The surface this nanobody covers belongs to a PPOX class F420-dependent oxidoreductase from Nitrososphaerota. It pairs a helical stretch rich in methionine and phenylalanine with neighbouring strands and loops. Nothing here is measured: structures and outcomes alike are computed.

Target: MVMDSDSLAILEKYKYINLETYKKNGQAVQTPVWFMISDNTILVQTMNTTGKIKRIRNNQKIRIMPCGIRGEPKGEWIEGTAKLADDAKIQEIARLRVKKYGFKAKMLGMFMKKENLAGIIIQI

Starting nanobody: QVQLQESGGGLVQAGGSLRLSCAASGTIFSLVFFGWYRQAPGKEREFVAAISERGKTPYADSVKGRFTISRDNAKNTVYLQMNSLKPEDTAVYYCAVLMAPRGFSGAIEYWGQGTQVTVSS

Predicted complex (target, then binder):
């Protein structure tokens, strides 16, 4: 399904989205994340050891909502699907993250081991 | 919110030393990184040094071996010892604090107002 360009433009104005992923028993877990938009997809960098990566491997259904850093709602939930990025895409996601978040992303990247990085590709 | 108070800048001759301090106050949560950045006239702000909550200390290549970052957690203060100063170190030096909640793949940053360091030949 082609994503509405107005929805993408609205999301791009926010620093955070609340990413809802699901445990095997169906329980929702919400985590605020940084995100970038490229090629009509929403991209997230995280660590491969986080629970959200395990949950996405088991269940690709997700929801997102623009939020504050602690998850404070700033819009409506949007349903979508998520898949994990390959190594080449992870490198692109890292570059886009620095482009959007600047010094903050560059600083955090200095403390993250490259082999522990993961990428999430979200289509809504 | 976090407030940052910088001190220790000034004028120094090439080869000299300065020690910058940055005291942080306010609400500090999850994963705190202290950093020093600098901006010379007409240039983009660049990373200088950082110290993590666990004591890791990355440095920019241009300052390695000359600058040392350290932290006093009891005082919420970070220091930048600058030795063997060169004219190209002339810049406004900014202290920054990065806070990242656990499980979160992002950060909030706070900046000081900056302190001028001028290195004359």

Numbering runs sequentially along each chain, not by an antibody scheme. Swaps are always in the binder, whose binding loops are CDR1, CDR2 and CDR3.

In round one, are tyrosine in place of Phe33 and glutamate in place of Ala107 a help, a hindrance, or neither?

Result: A predicted hindrance, so the starting design stays. Originally, Phe33 in CDR1 rests on target Phe111, and Ala107 in CDR3 on target Trp34 and Leu108. The variant cannot be placed reliably. Added polarity may suit these oily spots poorly, but neither swap is tested alone.

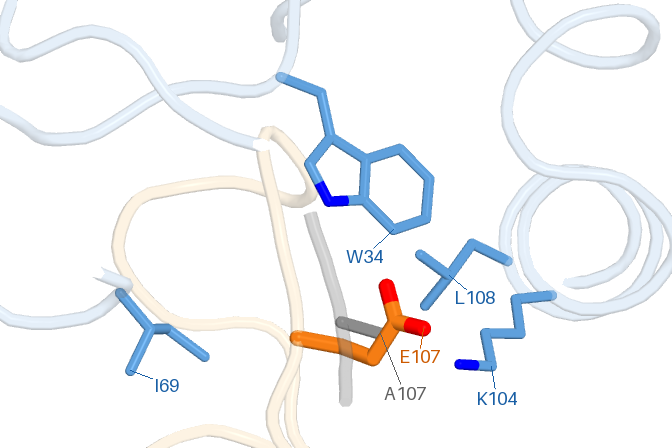
Glutamate in place of Ala107 near target Trp34 and Leu108, with the old side chain gray, the new orange and target residues blue. Each close-up shows one of several predicted models, with close polar atoms joined by dashes; some don't hold up in repeat predictions, and the text doesn't count them.

Is valine in place of Ser52 likely to strengthen binding?

Result: No, it is predicted to be neutral and is not kept. Either side chain at this CDR2 position touches target Phe111. A hydrogen bond appears between binder Ser105 and target Thr46, without evident benefit.

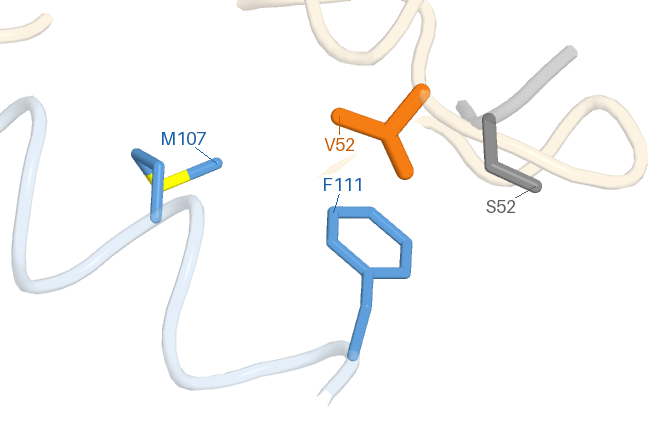
Valine in place of Ser52, with target Met107 and Phe111.

With tryptophan in place of Lys56 and histidine in place of Arg102, would you call the binder stronger or weaker?

Result: Stronger, by prediction, and both carry forward. Position 56 in CDR2 lies against target Phe111 before and after. In CDR3, Arg102 has no lasting partner, whereas His102 meets target Thr31 and Pro32 and hydrogen-bonds through its backbone to target Lys52. Nearby, binder Phe104 leaves target Tyr16 and Pro32 for target Met47 and Arg97, suggesting that the loop settles differently.

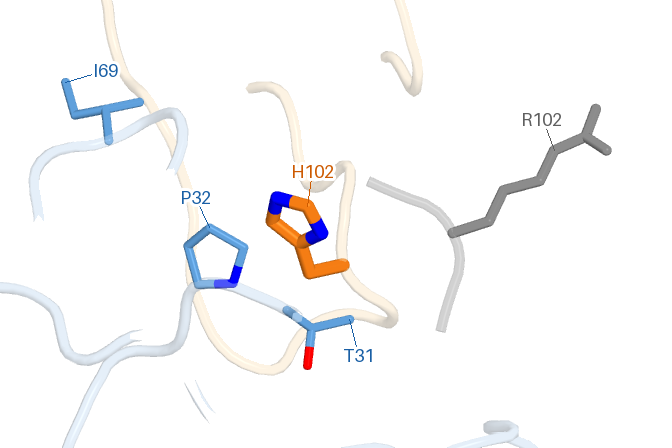
Histidine in place of Arg102 near target Thr31 and Pro32, with the old binder laid onto the new pose.

What's the likely effect of arginine in place of Leu98 and tryptophan in place of Ile108?

Result: A large predicted loss, and both are dropped. Beforehand, these CDR3 residues have hydrophobic partners: target Met107 and Leu108 for Leu98, and target Ile69 for Ile108. No dependable pose emerges afterward, so buried charge and excess bulk are only possible explanations.

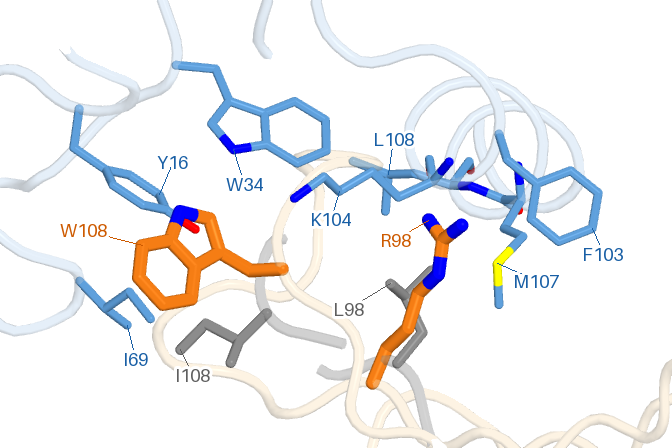
Arginine in place of Leu98 and tryptophan in place of Ile108, laid onto the earlier pose near target Ile69, Met107 and Leu108.

Would valine in place of Glu109 help or hurt in round five?

Result: It is predicted to help, and joins the best design so far. Glu109 in CDR3 forms a salt bridge with target Lys104. Valine gives that up, but still touches the lysine and also reaches target Met107. An exposed salt bridge competes with water, so nonpolar packing may be worth more here.

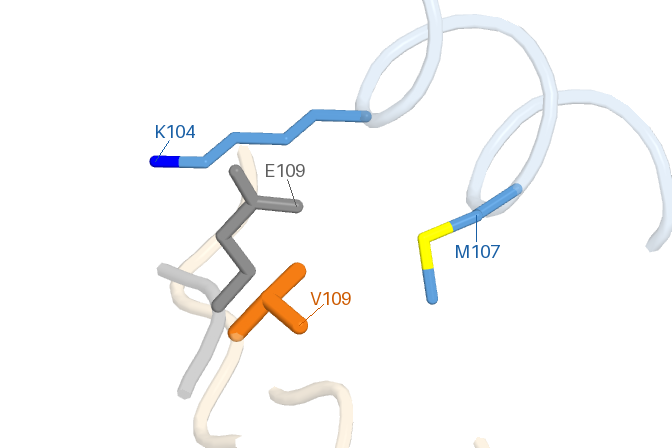
Valine in place of Glu109, with target Lys104 and Met107.

What is your verdict on leucine in place of Gly106: help, hindrance, or neither?

Result: A large help in the model, and it is kept. Gly106 in CDR3 only grazes target Trp34, Arg97 and Leu108. Leucine nestles against target Tyr16, Pro32, Val33 and Trp34, probably filling a hydrophobic hollow that glycine leaves empty.

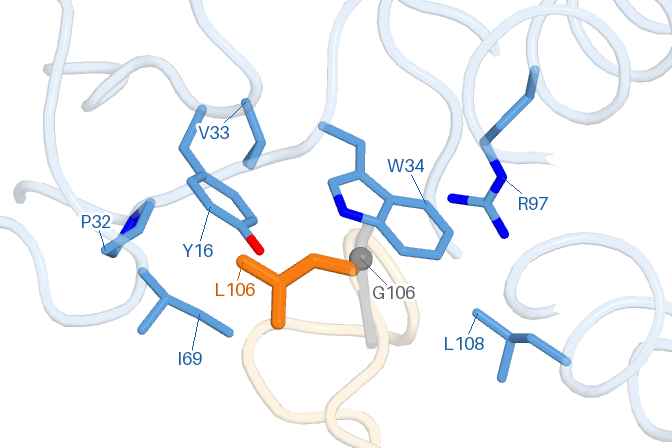
Leucine in place of Gly106, with target Tyr16, Pro32, Val33 and Trp34.

Is lysine in place of Trp56 likely to tighten binding?

Result: No, the prediction is about even, so Trp56 stays. Lysine loses the contact with target Phe111 and sits near the like charge of target Lys113, at little apparent cost. This reversal suggests that His102 supplies most of round three's gain.

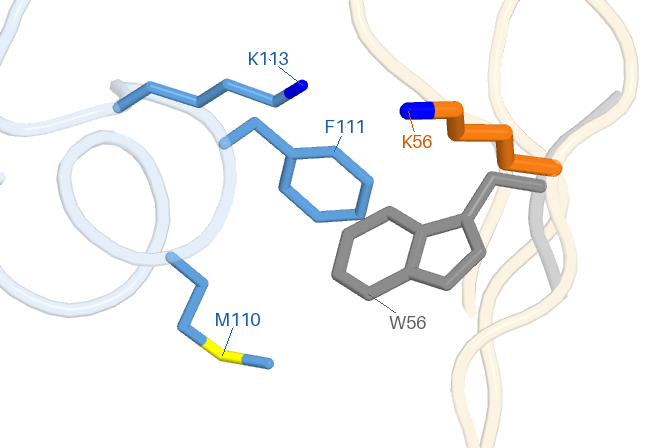
Lysine in place of Trp56, with target Met110, Phe111 and Lys113.

Would isoleucine in place of Phe33 and valine in place of Ala107 make a stronger or weaker binder?

Result: Much weaker, as computed, and neither is kept. Ile33 retains target Phe111 but loses target Met107, which Phe33 by now also touches. Val107 keeps target Trp34 and Leu108 and adds target Lys104, while binder Val32 and Leu98 lose some packing. This round cannot divide the blame.

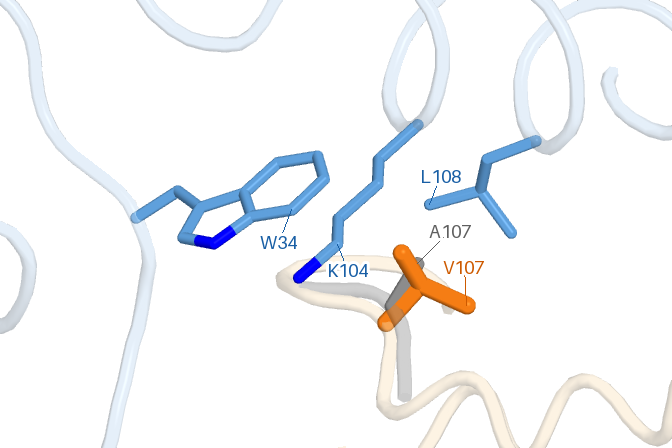
Valine in place of Ala107, with target Trp34, Lys104 and Leu108.

In round nine, what would you expect from proline in place of Ala100?

Result: A predicted loss, so alanine stays. Both touch target Leu108, but contacts shift elsewhere: binder Val32 and Pro58 lose target Phe111, which binder Phe104 gains, and binder Phe33 loses target Met107. Proline restricts the backbone and may reshape CDR3 unfavorably.

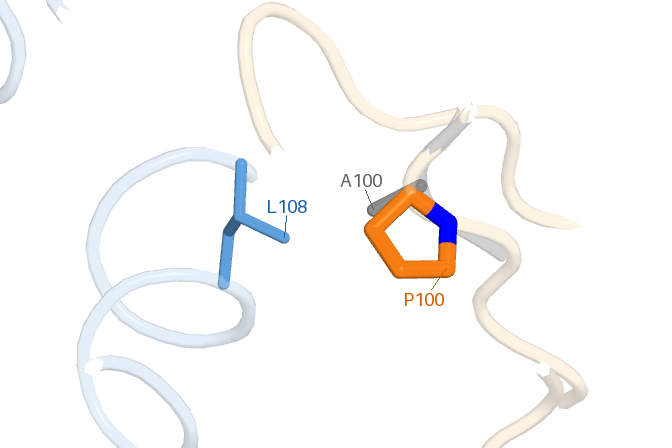
Proline in place of Ala100, with target Leu108.

Would isoleucine in place of Phe33, on its own, help or hurt?

Result: It is predicted to hurt badly and is set aside. Again position 33 keeps target Phe111 but loses target Met107, and binder Val32 parts from target Phe111. In these surroundings, the smaller side chain probably leaves a gap. Round eight's loss therefore need not involve Val107.

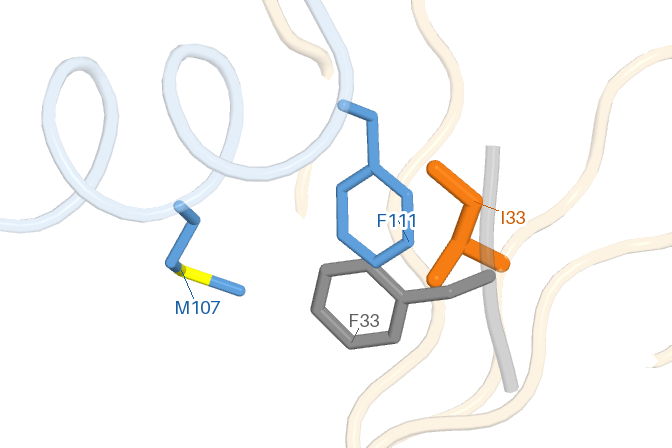
Isoleucine in place of Phe33, with target Met107 and Phe111.

How would you judge isoleucine in place of Phe33 together with phenylalanine in place of Leu98: help, hindrance, or neither?

Result: A predicted help, and both enter the best design so far. Leu98 touches target Met107 and Leu108, whereas Phe98 spans target Phe103, Lys104 and Met107. Ile33 now reaches both target Met107 and Phe111, as does binder Ala50. Since Ile33 alone fares badly, Phe98 makes the difference, perhaps by reseating the target helix so that isoleucine fits. A swap's value can depend on its neighbours.

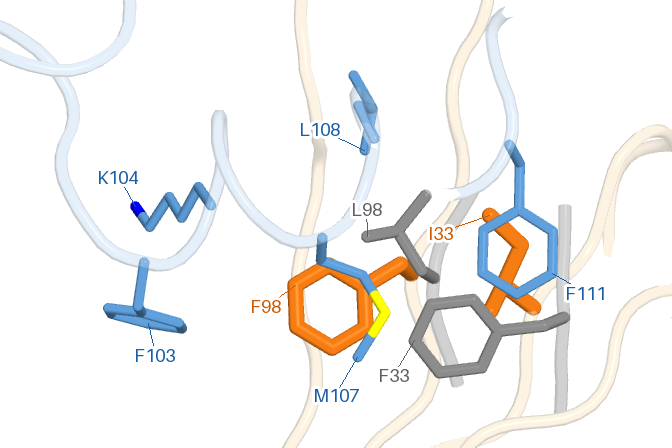
Phenylalanine in place of Leu98 and isoleucine in place of Phe33, with target Phe103, Lys104, Met107 and Phe111.

Are tryptophan in place of Phe98 and tryptophan in place of Ser105 likely to strengthen binding?

Result: No, they are expected to weaken it greatly, and both are discarded. Ser105 in CDR3 tucks against target Val33 and hydrogen-bonds to target Thr46, Lys52 and the Trp34 backbone. Tryptophan may be too big there, or where Phe98 meets the helix, but the variant's placement is too uncertain to tell.

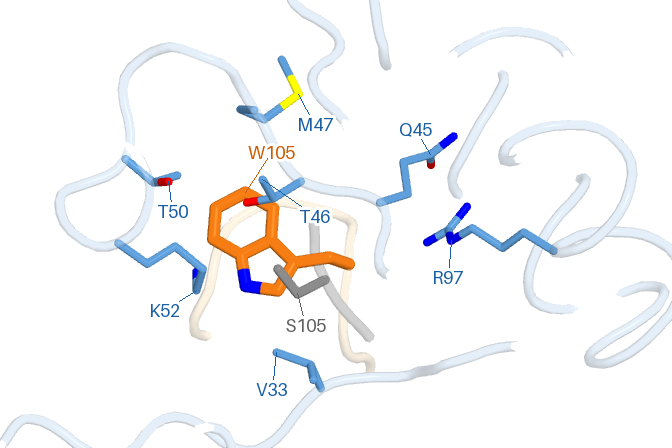
Tryptophan in place of Ser105, with target Val33, Thr46 and Lys52.

With leucine in place of Phe98 and leucine in place of Phe104, is the binder stronger or weaker?

Result: Far weaker in the prediction, so both rings stay. Leu98 holds target Met107 but loses target Phe103 and Lys104. Leu104 keeps target Met47, Leu108 and Met112 but loses target Phe111. Leucine seems to lack the rings' reach, though the separate costs are unknown.

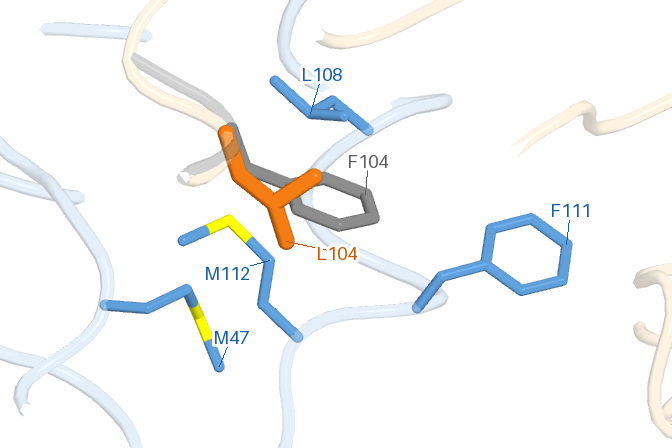
Leucine in place of Phe104, with target Met47, Leu108, Phe111 and Met112.

What's the likely effect of phenylalanine in place of Ala50?

Result: A large computed loss, and alanine remains. Ala50 in CDR2 touches target Met107 and Phe111. The ring adds target Met110, but binder Phe47 loses target Met107 and binder Pro58 loses target Phe111. The bulk probably props its neighbours away from the helix.

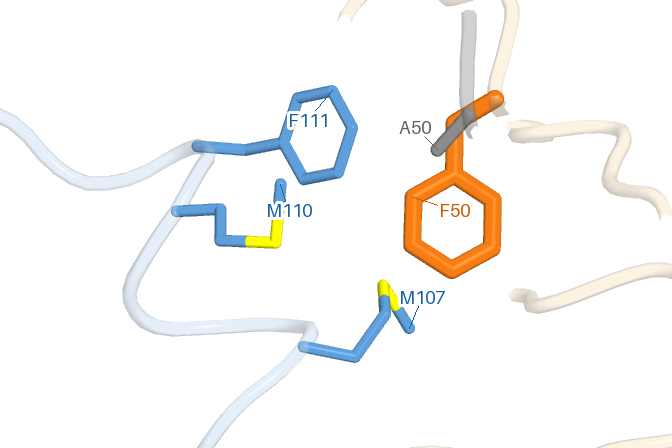
Phenylalanine in place of Ala50, with target Met107, Met110 and Phe111.

Would tyrosine in place of Ala50 and aspartate in place of Leu106 help or hurt?

Result: They hurt greatly in the model and are not kept. Tyr50, like phenylalanine, adds target Met110 while binder Phe47 loses target Met107. Asp106 gains a hydrogen bond to target Tyr16 and a salt bridge to target Lys104, but gives up target Pro32 and Val33. Crowding at 50 and the cost of stripping water from aspartate could both contribute.

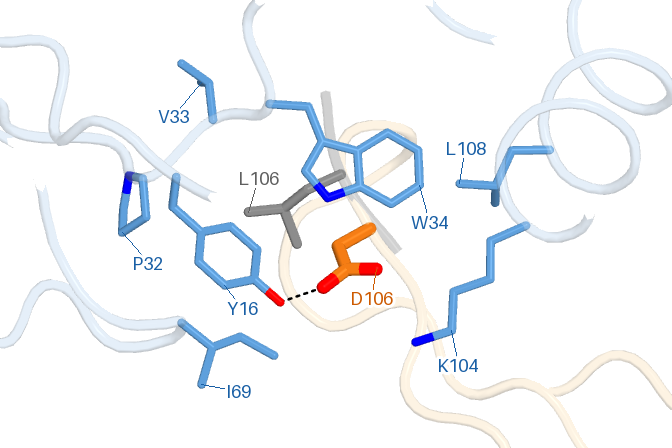
Aspartate in place of Leu106, with target Tyr16, Pro32, Val33, Trp34 and Lys104.

Are serine in place of Phe104 and isoleucine in place of Leu106 a help, a hindrance, or neither?

Result: A large predicted hindrance, so neither carries forward. Ser104 keeps the backbone hydrogen bond to target Arg97 and touches target Met112, but loses target Met47, Leu108 and Phe111. Binder Ser105 also loses its hydrogen bonds to target Thr46 and Lys52. Ile106 keeps leucine's partners, making the missing ring the likelier cause, though it is not isolated.

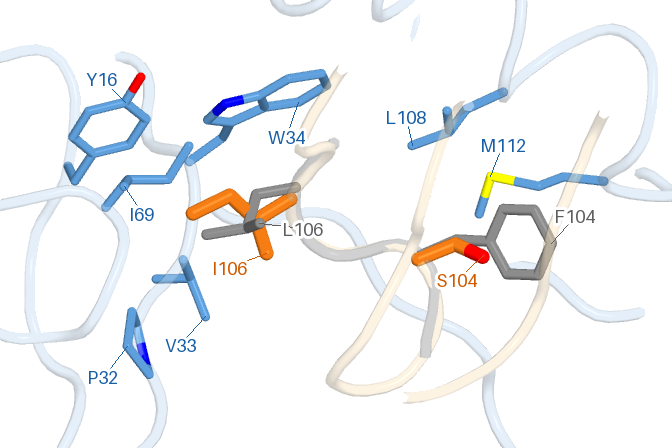
Isoleucine in place of Leu106 and serine in place of Phe104, with target Tyr16, Trp34, Leu108 and Met112.

The best design overall comes from round eleven and is predicted to bind far better than the start. It carries Ile33, Trp56, Phe98, His102, Leu106 and Val109.

Final nanobody: QVQLQESGGGLVQAGGSLRLSCAASGTIFSLVIFGWYRQAPGKEREFVAAISERGWTPYADSVKGRFTISRDNAKNTVYLQMNSLKPEDTAVYYCAVFMAPHGFSLAIVYWGQGTQVTVSS

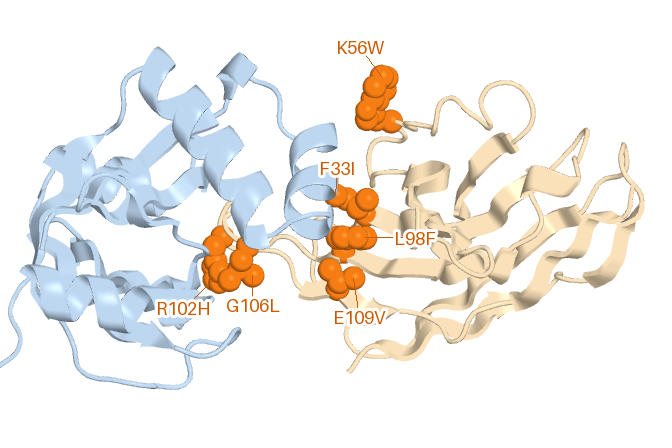
The final complex, with the target pale blue, the binder pale orange and side chains that differ from the start as orange spheres.

What, then, does this target want? Along its helix, at target Phe103, Lys104, Met107 and Phe111, the predictions favor closely fitted nonpolar side chains: binder Phe98 paired with Ile33, valine at 109 and a small alanine at 50. Binder positions 52 and 56 tolerate the alternatives tried.

At the tip of CDR3, they favor leucine at 106, the clearest single gain, against target Tyr16, Pro32, Val33 and Trp34. Evidence from paired swaps also supports histidine at binder position 102, an aromatic ring at 104 and a small hydrogen-bonding serine at 105.

In the binder, the predictions argue against rings at 50, proline at 100 and Ile33 alongside Leu98. Less certainly, they discourage charge at 98, 106 or 107 and tryptophan at 98, 105 or 108.